Client: What is the target?

Consultant: A RusA family crossover junction endodeoxyribonuclease from Allisonella, possibly just one domain of it.

Client: Here is the target sequence: MEEVHFIIPGRPVGKGRPRFTKNGHCWTPDRTVAYEREIKLAYWEDYGRRKFSSDKALAVTIVLYYVRPKSMTKAKRLLAQRGILRPIVKPDVDNVVKAILDALNGVAFEDDRQIVQVECEKWYDITEENEGFAYVTIKGWDYNIEETDNG

And the starting 66-residue minibinder: MTKKDVRRVVAYIDILNKQFGGRNVVQELPVDELAEPILAHREAEGHPLDTEEAIRQLKELLRSLR

Co-folded model of the target and the binder:
């Protein structure tokens, strides 16, 4: 397995900060749990049980597609399509990256320490449905070390 | 093409445009070249698309993006 690409449907959701009850208990918000489940299901749908082995270095690219506001004019939609007009709204890029990588840990790869590069961008969703989504690419490589041949 | 296919096309185009310094590769590449990654991806998933129908739907999508 050298490369995977998949779509996570739905609005991007960020990894929330832990919340505390009056008794000091920590819990993860339901939105984050649901999104992490969607991420796993999206990956399993395309790749099943396939996983990068622990000896692979991984580069992750994420493009986040945010729902357009209903008030967006046709002129602004063209700018959004070209990636000139970008969403300056929550959830924050770093929080969404965290949610995606946490959900994929032990699913797409053995351990997130394998990840040596992450790129992420916010775009507006320009599709007719305008439901939001994320596109994830993971590229793996091994160092071609001559262990058994002169290759 | 499904909603998933459309989203893959959108993301593929955006990544290509970024790699080419923000040039609009949609206007510079033949539609059949833009369709090839989708057809290959669907074949690899075991859910192949009909080539002529995929090209037709991709033309419609590209027109709506302009």
């Amino acid at each position: 397995m050298e490369e995977v690409h998949f779509i996570i449907p739905g609005r991007p959701v960020g990894k929330g900060r832990p919340r505390f009850t009056k008794n000091g208990h920590c819990w993860t918000p339901d939105r984050t749990v649901a999104y992490e489940r969607e991420i796993k299901l999206a990956y399993w749908e395309d790749y099943g049980r396939r996983k990068f082995s622990s000896d692979k270095a991984l580069a992750v690219t994420i493009v986040l597609y945010y729902v357009r506001p209903k008030s967006m004019t046709k002129a602004k939609r063209l700018l959004a399509q070209r990636g000139i007009l970008r969403p300056i709204v929550k959830p924050d890029v770093d929080n969404v990256v965290k949610a995606i990588l946490d959900a994929l840990n032990g699913v797409a790869f053995e351990d997130d320490r394998q990840i040596v590069q992450v790129e992420c961008e916010k775009w507006y969703d320009i599709t007719e449905e305008n439901e939001g989504f994320a596109y994830v690419t993971i590229k793996g490589w091994d160092y071609n070390i001559e262990e058994t041949d002169n290759g | 093409m499904t909603k998933k296919d459309v989203r893959r096309v959108v993301a593929y185009i955006d990544i290509l445009n970024k790699q080419f310094g923000g040039r609009n590769v949609v206007q510079e590449l033949p539609v059949d070249e833009l369709a090839e990654p989708i057809l290959a991806h669907r074949e690899a998933e075991g859910h192949p698309l009909d080539t002529e129908e995929a090209i037709r739907q991709l033309k419609e999508l590209l027109r709506s993006l302009r």

Where is the site?

Consultant: On target strands carrying Ile7, Tyr65, Trp123, Phe133 and Tyr135, bordered by acidic residues such as Glu45, Asp46, Glu121 and Glu131. The binder's first helix lies against them. All structures here are modeled, and every binding effect is a prediction. Each design's swaps are in the binder and are judged against the template, the best design so far.

Client: Does Arg8Asn/Val10Tyr/Lys18Asn give the target a stronger partner?

Consultant: No, a far weaker one is predicted, with no reliable placement. In the first helix, Arg8 and Lys18 form salt bridges to the target's Asp46, Glu119 and Glu121, while Val10 nestles against its Tyr65 and Ile126. Lost charges and a crowding ring could both contribute.

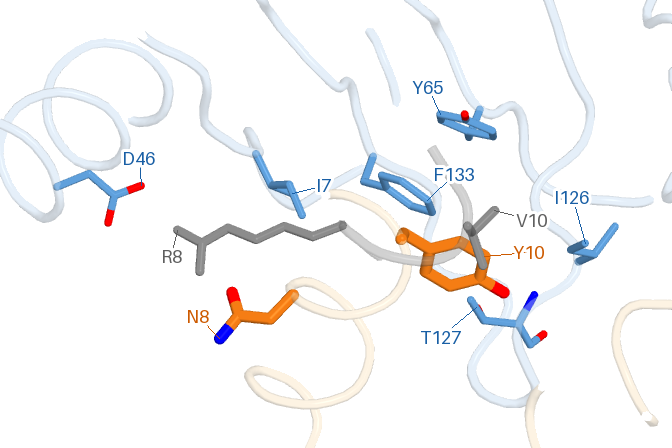
Val10Tyr and Arg8Asn near target Ile7, Asp46, Tyr65 and Ile126, with old side chains gray, new ones orange and target residues blue. In every panel, a dashed line is a polar contact in that particular model; the text follows the consensus of the predictions, so the two can differ.

Client: Is Arg7Trp/Leu65Val expected to keep, gain or lose binding?

Consultant: Likely to lose binding, and the docking becomes uncertain. Binder Arg7 lies over the target's Ile7 and Phe133 and pairs with its Glu131. Leu65, in the third helix, touches target Ile126. Either swap could be responsible.

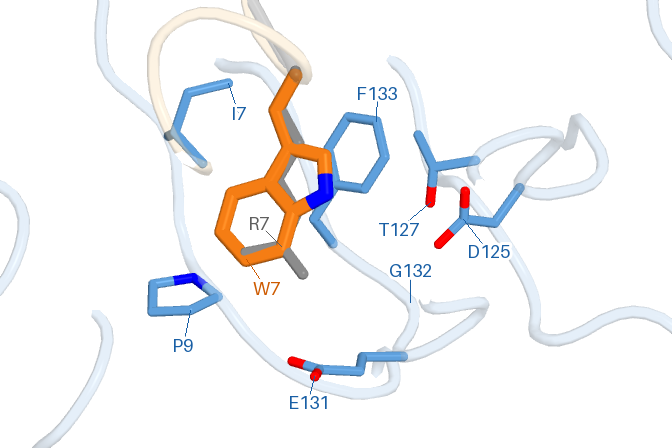
Arg7Trp beside target Ile7, Glu131 and Phe133.

Client: Would Arg7Trp alone bind any differently from the template?

Consultant: Yes, more weakly in the prediction, again without a dependable arrangement. So tryptophan is enough to do harm. It cannot pair with target Glu131, and its rigid rings may fit poorly where arginine can bend.

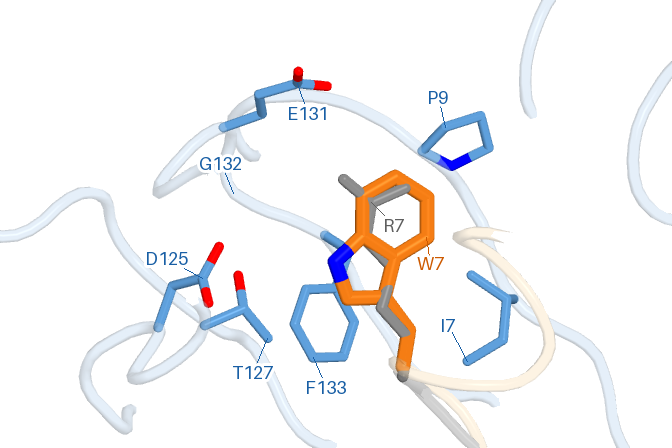
Arg7Trp with target Ile7, Pro9, Glu131 and Phe133.

Client: Does Lys3Leu/Arg7Glu/Glu45Pro make a better or a worse binder?

Consultant: A far worse one, as modeled, with no settled position. Binder Lys3 and Arg7 both pair with target Glu131; this removes their charges and puts an acid nearby. Proline may also distort the second helix, outweighing any relief of repulsion between binder Glu45 and target Asp46.

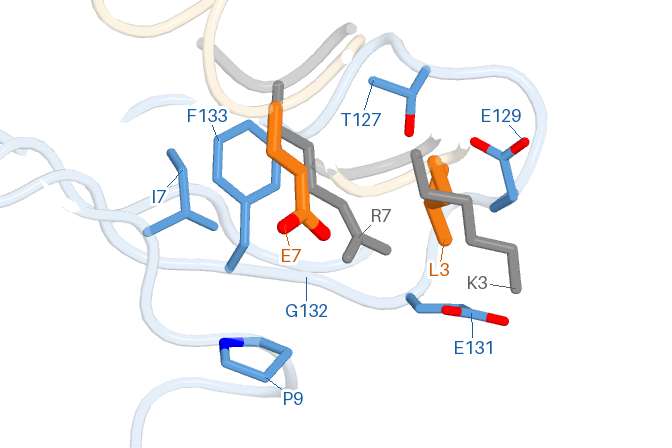
Arg7Glu and Lys3Leu laid onto the earlier design's pose, near target Glu129, Glu131 and Phe133.

Client: Is Arg8Lys/Lys18Arg/Leu65Val a gain-of-affinity change?

Consultant: No, predicted affinity falls, and the complex is poorly defined. The charges facing target Asp46 and Glu121 remain, so side-chain shape may matter, or the shorter valine may miss target Ile126.

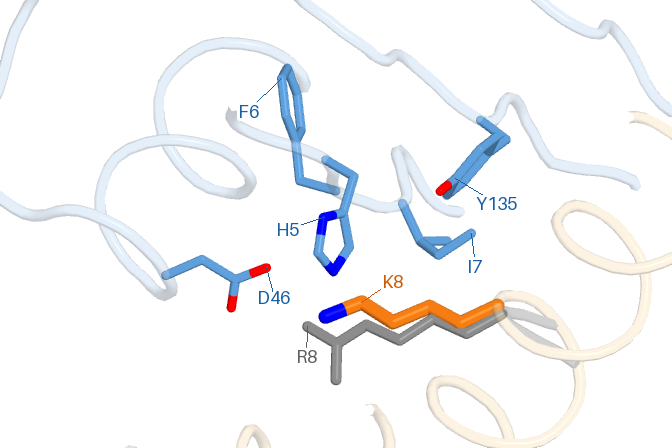
Arg8Lys near target Ile7 and Asp46.

Client: What follows from Arg7Lys/Ala11Lys?

Consultant: Decline, predicted to be large, with no trustworthy docking. Binder Ala11 sits against the target's Tyr65 and Tyr135, where burying a charge could be costly. Lysine at position 7 may also imitate arginine poorly.

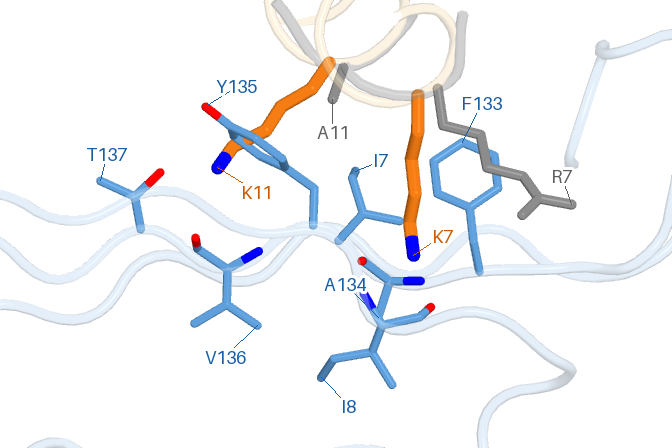
Arg7Lys and Ala11Lys laid onto the earlier design's pose, near target Ile7, Phe133 and Tyr135.

Client: Does Arg8Gln/Ile15Arg offer the target a stronger partner?

Consultant: No, an equivalent one by prediction. Binder Gln8 keeps contact with target Ile7 but gives up the Asp46 salt bridge. Arg15 only grazes target Tyr135, where isoleucine rests firmly, and binder Val10 leaves target Tyr65. That salt bridge seems dispensable.

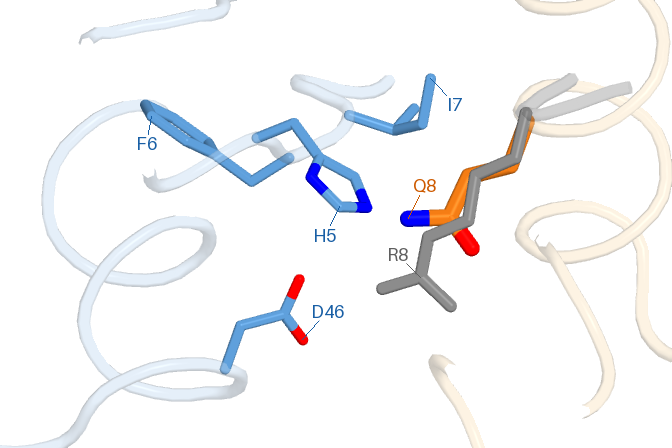
Arg8Gln near target Ile7 and Asp46.

Client: Should Arg7Ala/Ala54Glu keep, gain or lose binding?

Consultant: Likely to gain a great deal, so this becomes the template. Ala7 still meets target Ile7 and Phe133, without the Glu131 salt bridge, while Glu54, in the third helix, has no lasting contact. The binder shifts: its Asn17 and Gly22 hydrogen-bond to target Gln81 and Arg82, and its Lys18 reaches Trp123, though Lys3, Val10 and Ile15 give up some packing. The smaller residue may permit this reseating, but neither swap is isolated.

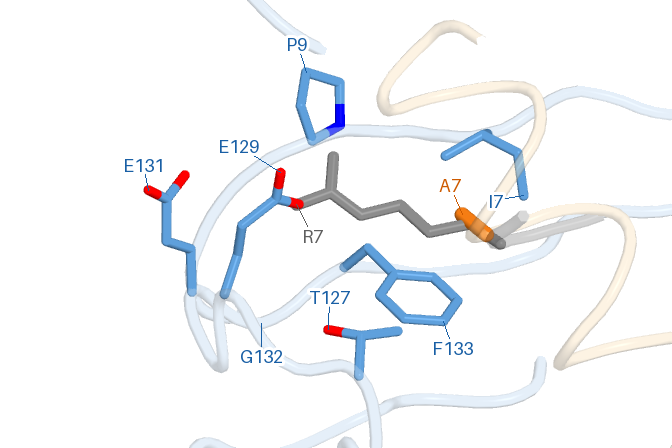
Arg7Ala beside target Ile7, Glu131 and Phe133.

Client: Would Ala7Leu/Leu65Val change how it binds?

Consultant: Yes, it is expected to bind far more weakly. Leu7 retains alanine's neighbors, target Ile7 and Phe133. Val65 keeps a backbone hydrogen bond to target Gln81 but loses Ile126. That loss, or an awkward fit of branched leucine, could explain it.

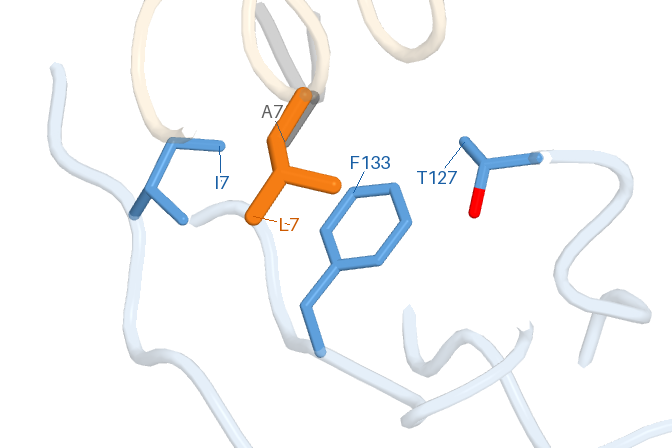
Ala7Leu beside target Ile7, Thr127 and Phe133.

Client: Is the binder better or worse with Thr2Ser?

Consultant: Neither; it stays comparable in the model. Both small hydroxyl residues sit in the opening loop without persistent target contact. The template keeps threonine.

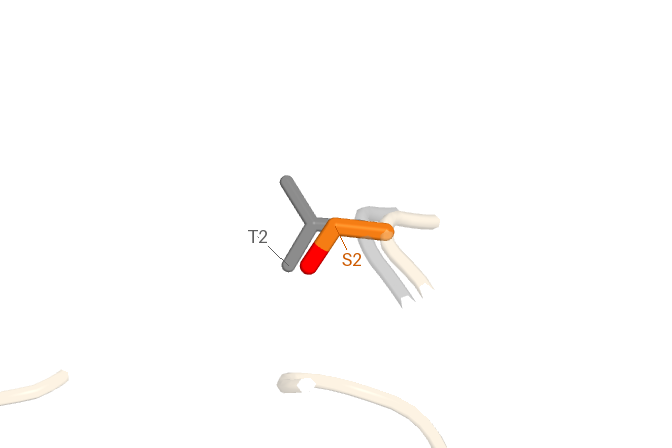
Thr2Ser, with no target residue close enough to draw.

Client: Does His41Glu raise affinity?

Consultant: No, it reduces predicted affinity. Binder His41, in the second helix, brushes target Tyr135, and glutamate makes no stable contact. Extra negative charge may be unwelcome near this acid-rimmed site, though no contact shows that.

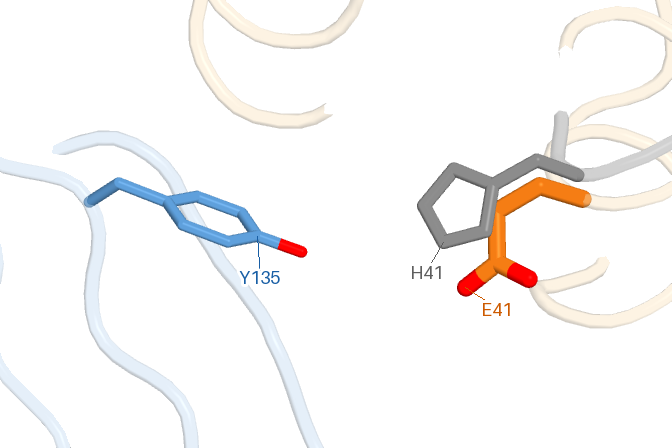
His41Glu near target Tyr135.

Client: A verdict on Lys4Ile/Asn17Gln/Leu65Pro?

Consultant: Decline, a steep one in the prediction, leaving the placement unresolved. Binder Lys4 touches target Ile7 and pairs with target Glu45, a bridge isoleucine cannot form. Asn17 and Leu65 both hydrogen-bond to target Gln81, and a longer amide or a helix-breaking proline could upset that.

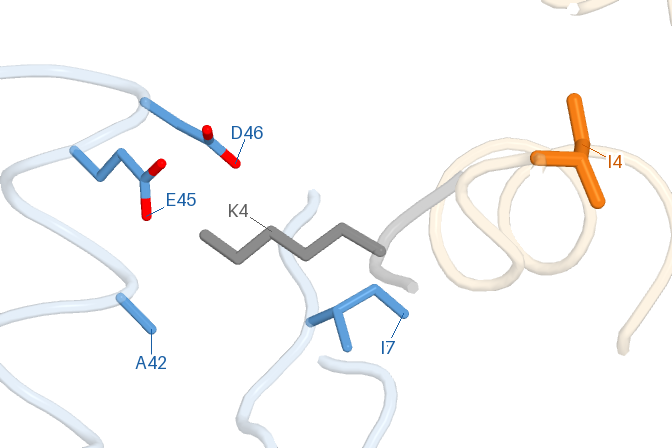
Lys4Ile laid onto the earlier design's pose, near target Ile7, Glu45 and Asp46.

Client: Does the target get a stronger partner from Asp14Asn/Pro37Arg?

Consultant: Yes, a stronger one is predicted, and it becomes the template. Asn14 keeps the hydrogen bond to target Tyr65 and contact with Trp123, but no longer rests against Tyr65. Binder Val10 regains that tyrosine, while Lys18 leaves Trp123. Position 37 stays off the interface. A neutral amide may suit this aromatic patch, or replacing proline may steady the second helix.

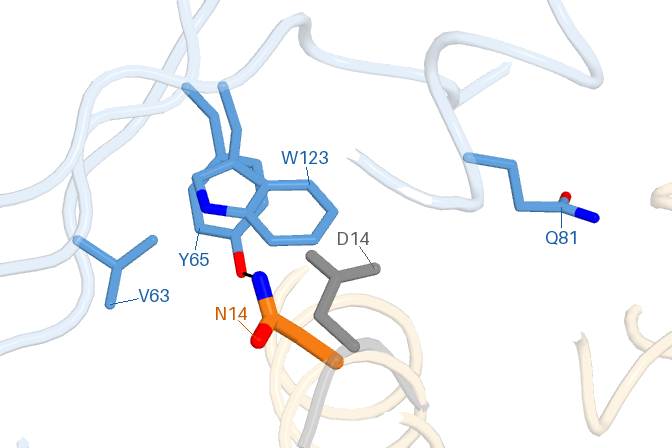
Asp14Asn beside target Tyr65 and Trp123.

Client: Is Ala7Met/Arg42Asn/Asp50Thr likely to keep, gain or lose binding?

Consultant: Likely to gain, and all of it is carried forward. Met7 adds target Pro9 to alanine's contacts with Ile7 and Phe133, while binder Arg8 loses its bridge to target Asp46. Flexible, unbranched methionine plausibly follows this surface better than leucine or tryptophan. Positions 42 and 50 make no sustained contact, but may share the credit.

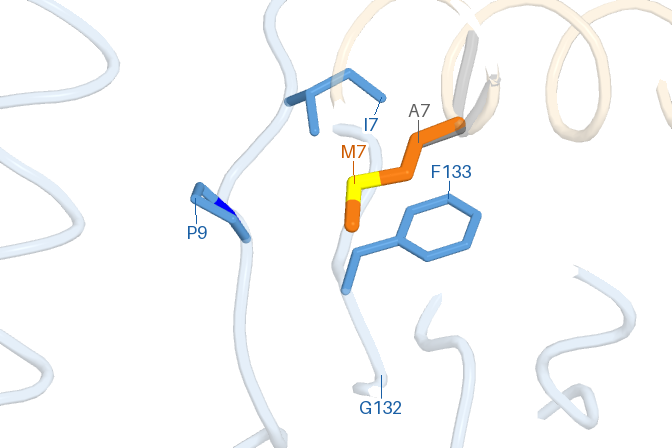
Ala7Met beside target Ile7, Pro9 and Phe133.

Client: Would Lys4Arg/Met7Gln/Ala11Phe bind any differently?

Consultant: No, essentially no differently, as computed, so the template stands. Arg4 keeps the bridge to target Glu45, and Gln7 still meets target Ile7 and Phe133, but both lose Pro9. Phe11 touches target Val63 as well as Tyr135. Binder Asn14, Asn17 and Gln27 gain contacts while Val10 leaves target Phe133, so gains and losses may cancel.

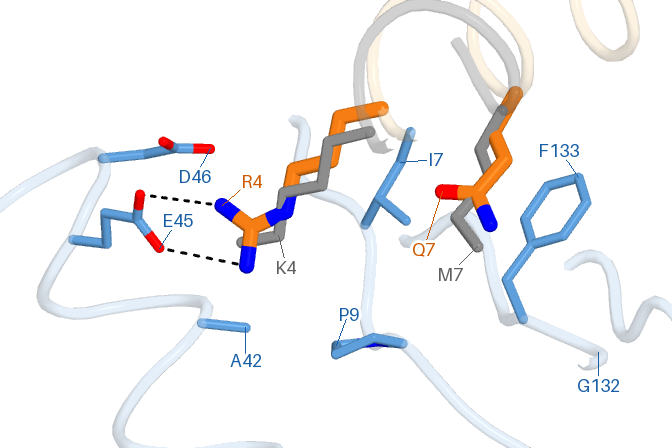
Met7Gln and Lys4Arg near target Ile7, Pro9, Glu45 and Phe133.

Client: Does His41Met make it better or worse?

Consultant: A better binder by prediction, and the new template. Histidine's light touch on target Tyr135 disappears and methionine makes no regular contact, so the contacts don't explain it. Uncharged, helix-friendly methionine might support the binder's own fold.

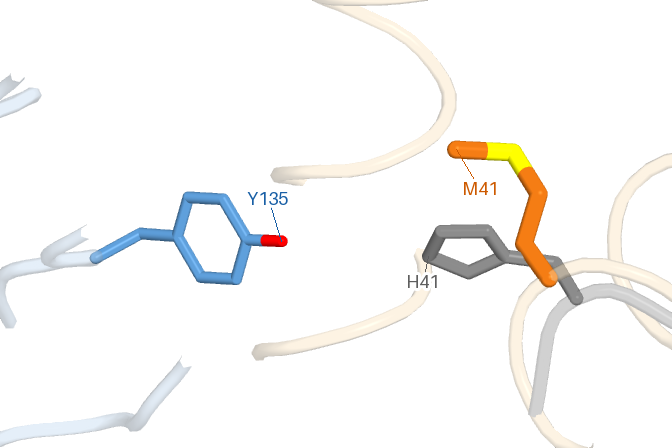
His41Met near target Tyr135.

Client: Is affinity gained with Val6Ser/Arg8Asn/Arg66Leu?

Consultant: No, modeled affinity drops. Ser6 scarcely reaches target Thr127, which valine leans against, while Asn8 retains target Ile7. Terminal Leu66 trades a faint touch on target Gln81 for a backbone hydrogen bond to Lys74. Binder Lys4 and Asn24 find new partners, but Lys4 leaves target Pro9 and Leu65 loses its bond to Gln81. Those losses may outweigh the additions.

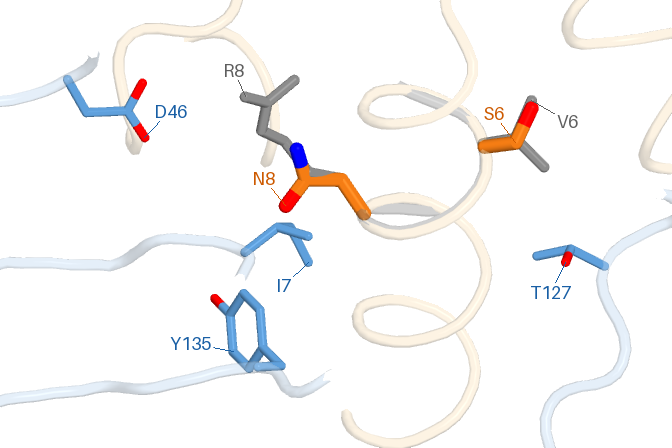
Arg8Asn and Val6Ser near target Ile7, Asp46 and Thr127.

Client: And Arg8Phe/Asn14His?

Consultant: Decline, according to the prediction. Phe8 extends from target Ile7 to Phe6 and Tyr135, and His14 keeps its Trp123 contact while adding hydrogen bonds to it and Glu121. Binder Lys4 gains a bridge to target Asp46, yet Lys4 and Met7 both lose target Pro9. The new rings may push the helix out of its seat.

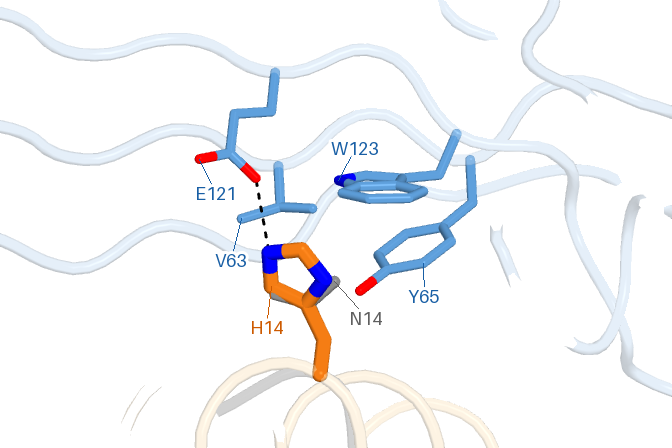
Asn14His beside target Tyr65, Glu121 and Trp123.

Client: Which design is best overall?

Consultant: The one carrying Arg7Met/Asp14Asn/Pro37Arg/His41Met/Arg42Asn/Asp50Thr/Ala54Glu. It is predicted to bind far better than the start, with a confidently modeled interface. Its sequence is: MTKKDVMRVVAYINILNKQFGGRNVVQELPVDELAERILAMNEAEGHPLTTEEEIRQLKELLRSLR

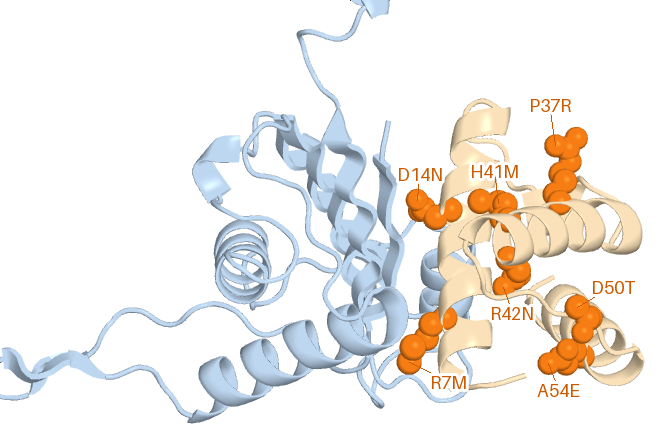
The final complex, with the target pale blue, the binder pale orange and side chains that differ from the start as orange spheres.

Client: What does this target want from a binder?

Consultant: The predictions favor a first helix with a closely fitting nonpolar face, though most evidence comes from combined swaps. Binder position 7 does well as alanine or methionine against target Ile7 and Phe133, with methionine also reaching Pro9. Val6 meets target Thr127, Val10 meets Tyr65, Ile126 and Phe133, and Ala11, Tyr12 and Ile15 cover Tyr135. Neutral Asn14 suits target Trp123.

Around that face, the favored design keeps positive Lys3, Lys4 and Lys18 opposite the target's Glu131, Glu45 and Glu121, whereas salt bridges from positions 7 and 8 look optional. Binder Glu45 hydrogen-bonds to target His5 and Tyr135, Leu65 holds target Ile126 and Gln81, and methionine is preferred at binder position 41.

The clearest things to avoid are tryptophan at binder position 7 and glutamate at 41. Less certainly, the predictions disfavor leucine at 7, tyrosine at 10, lysine at 11, shortening Leu65, and new prolines in the helices. Added contacts are no guarantee of better predicted binding when existing ones are displaced.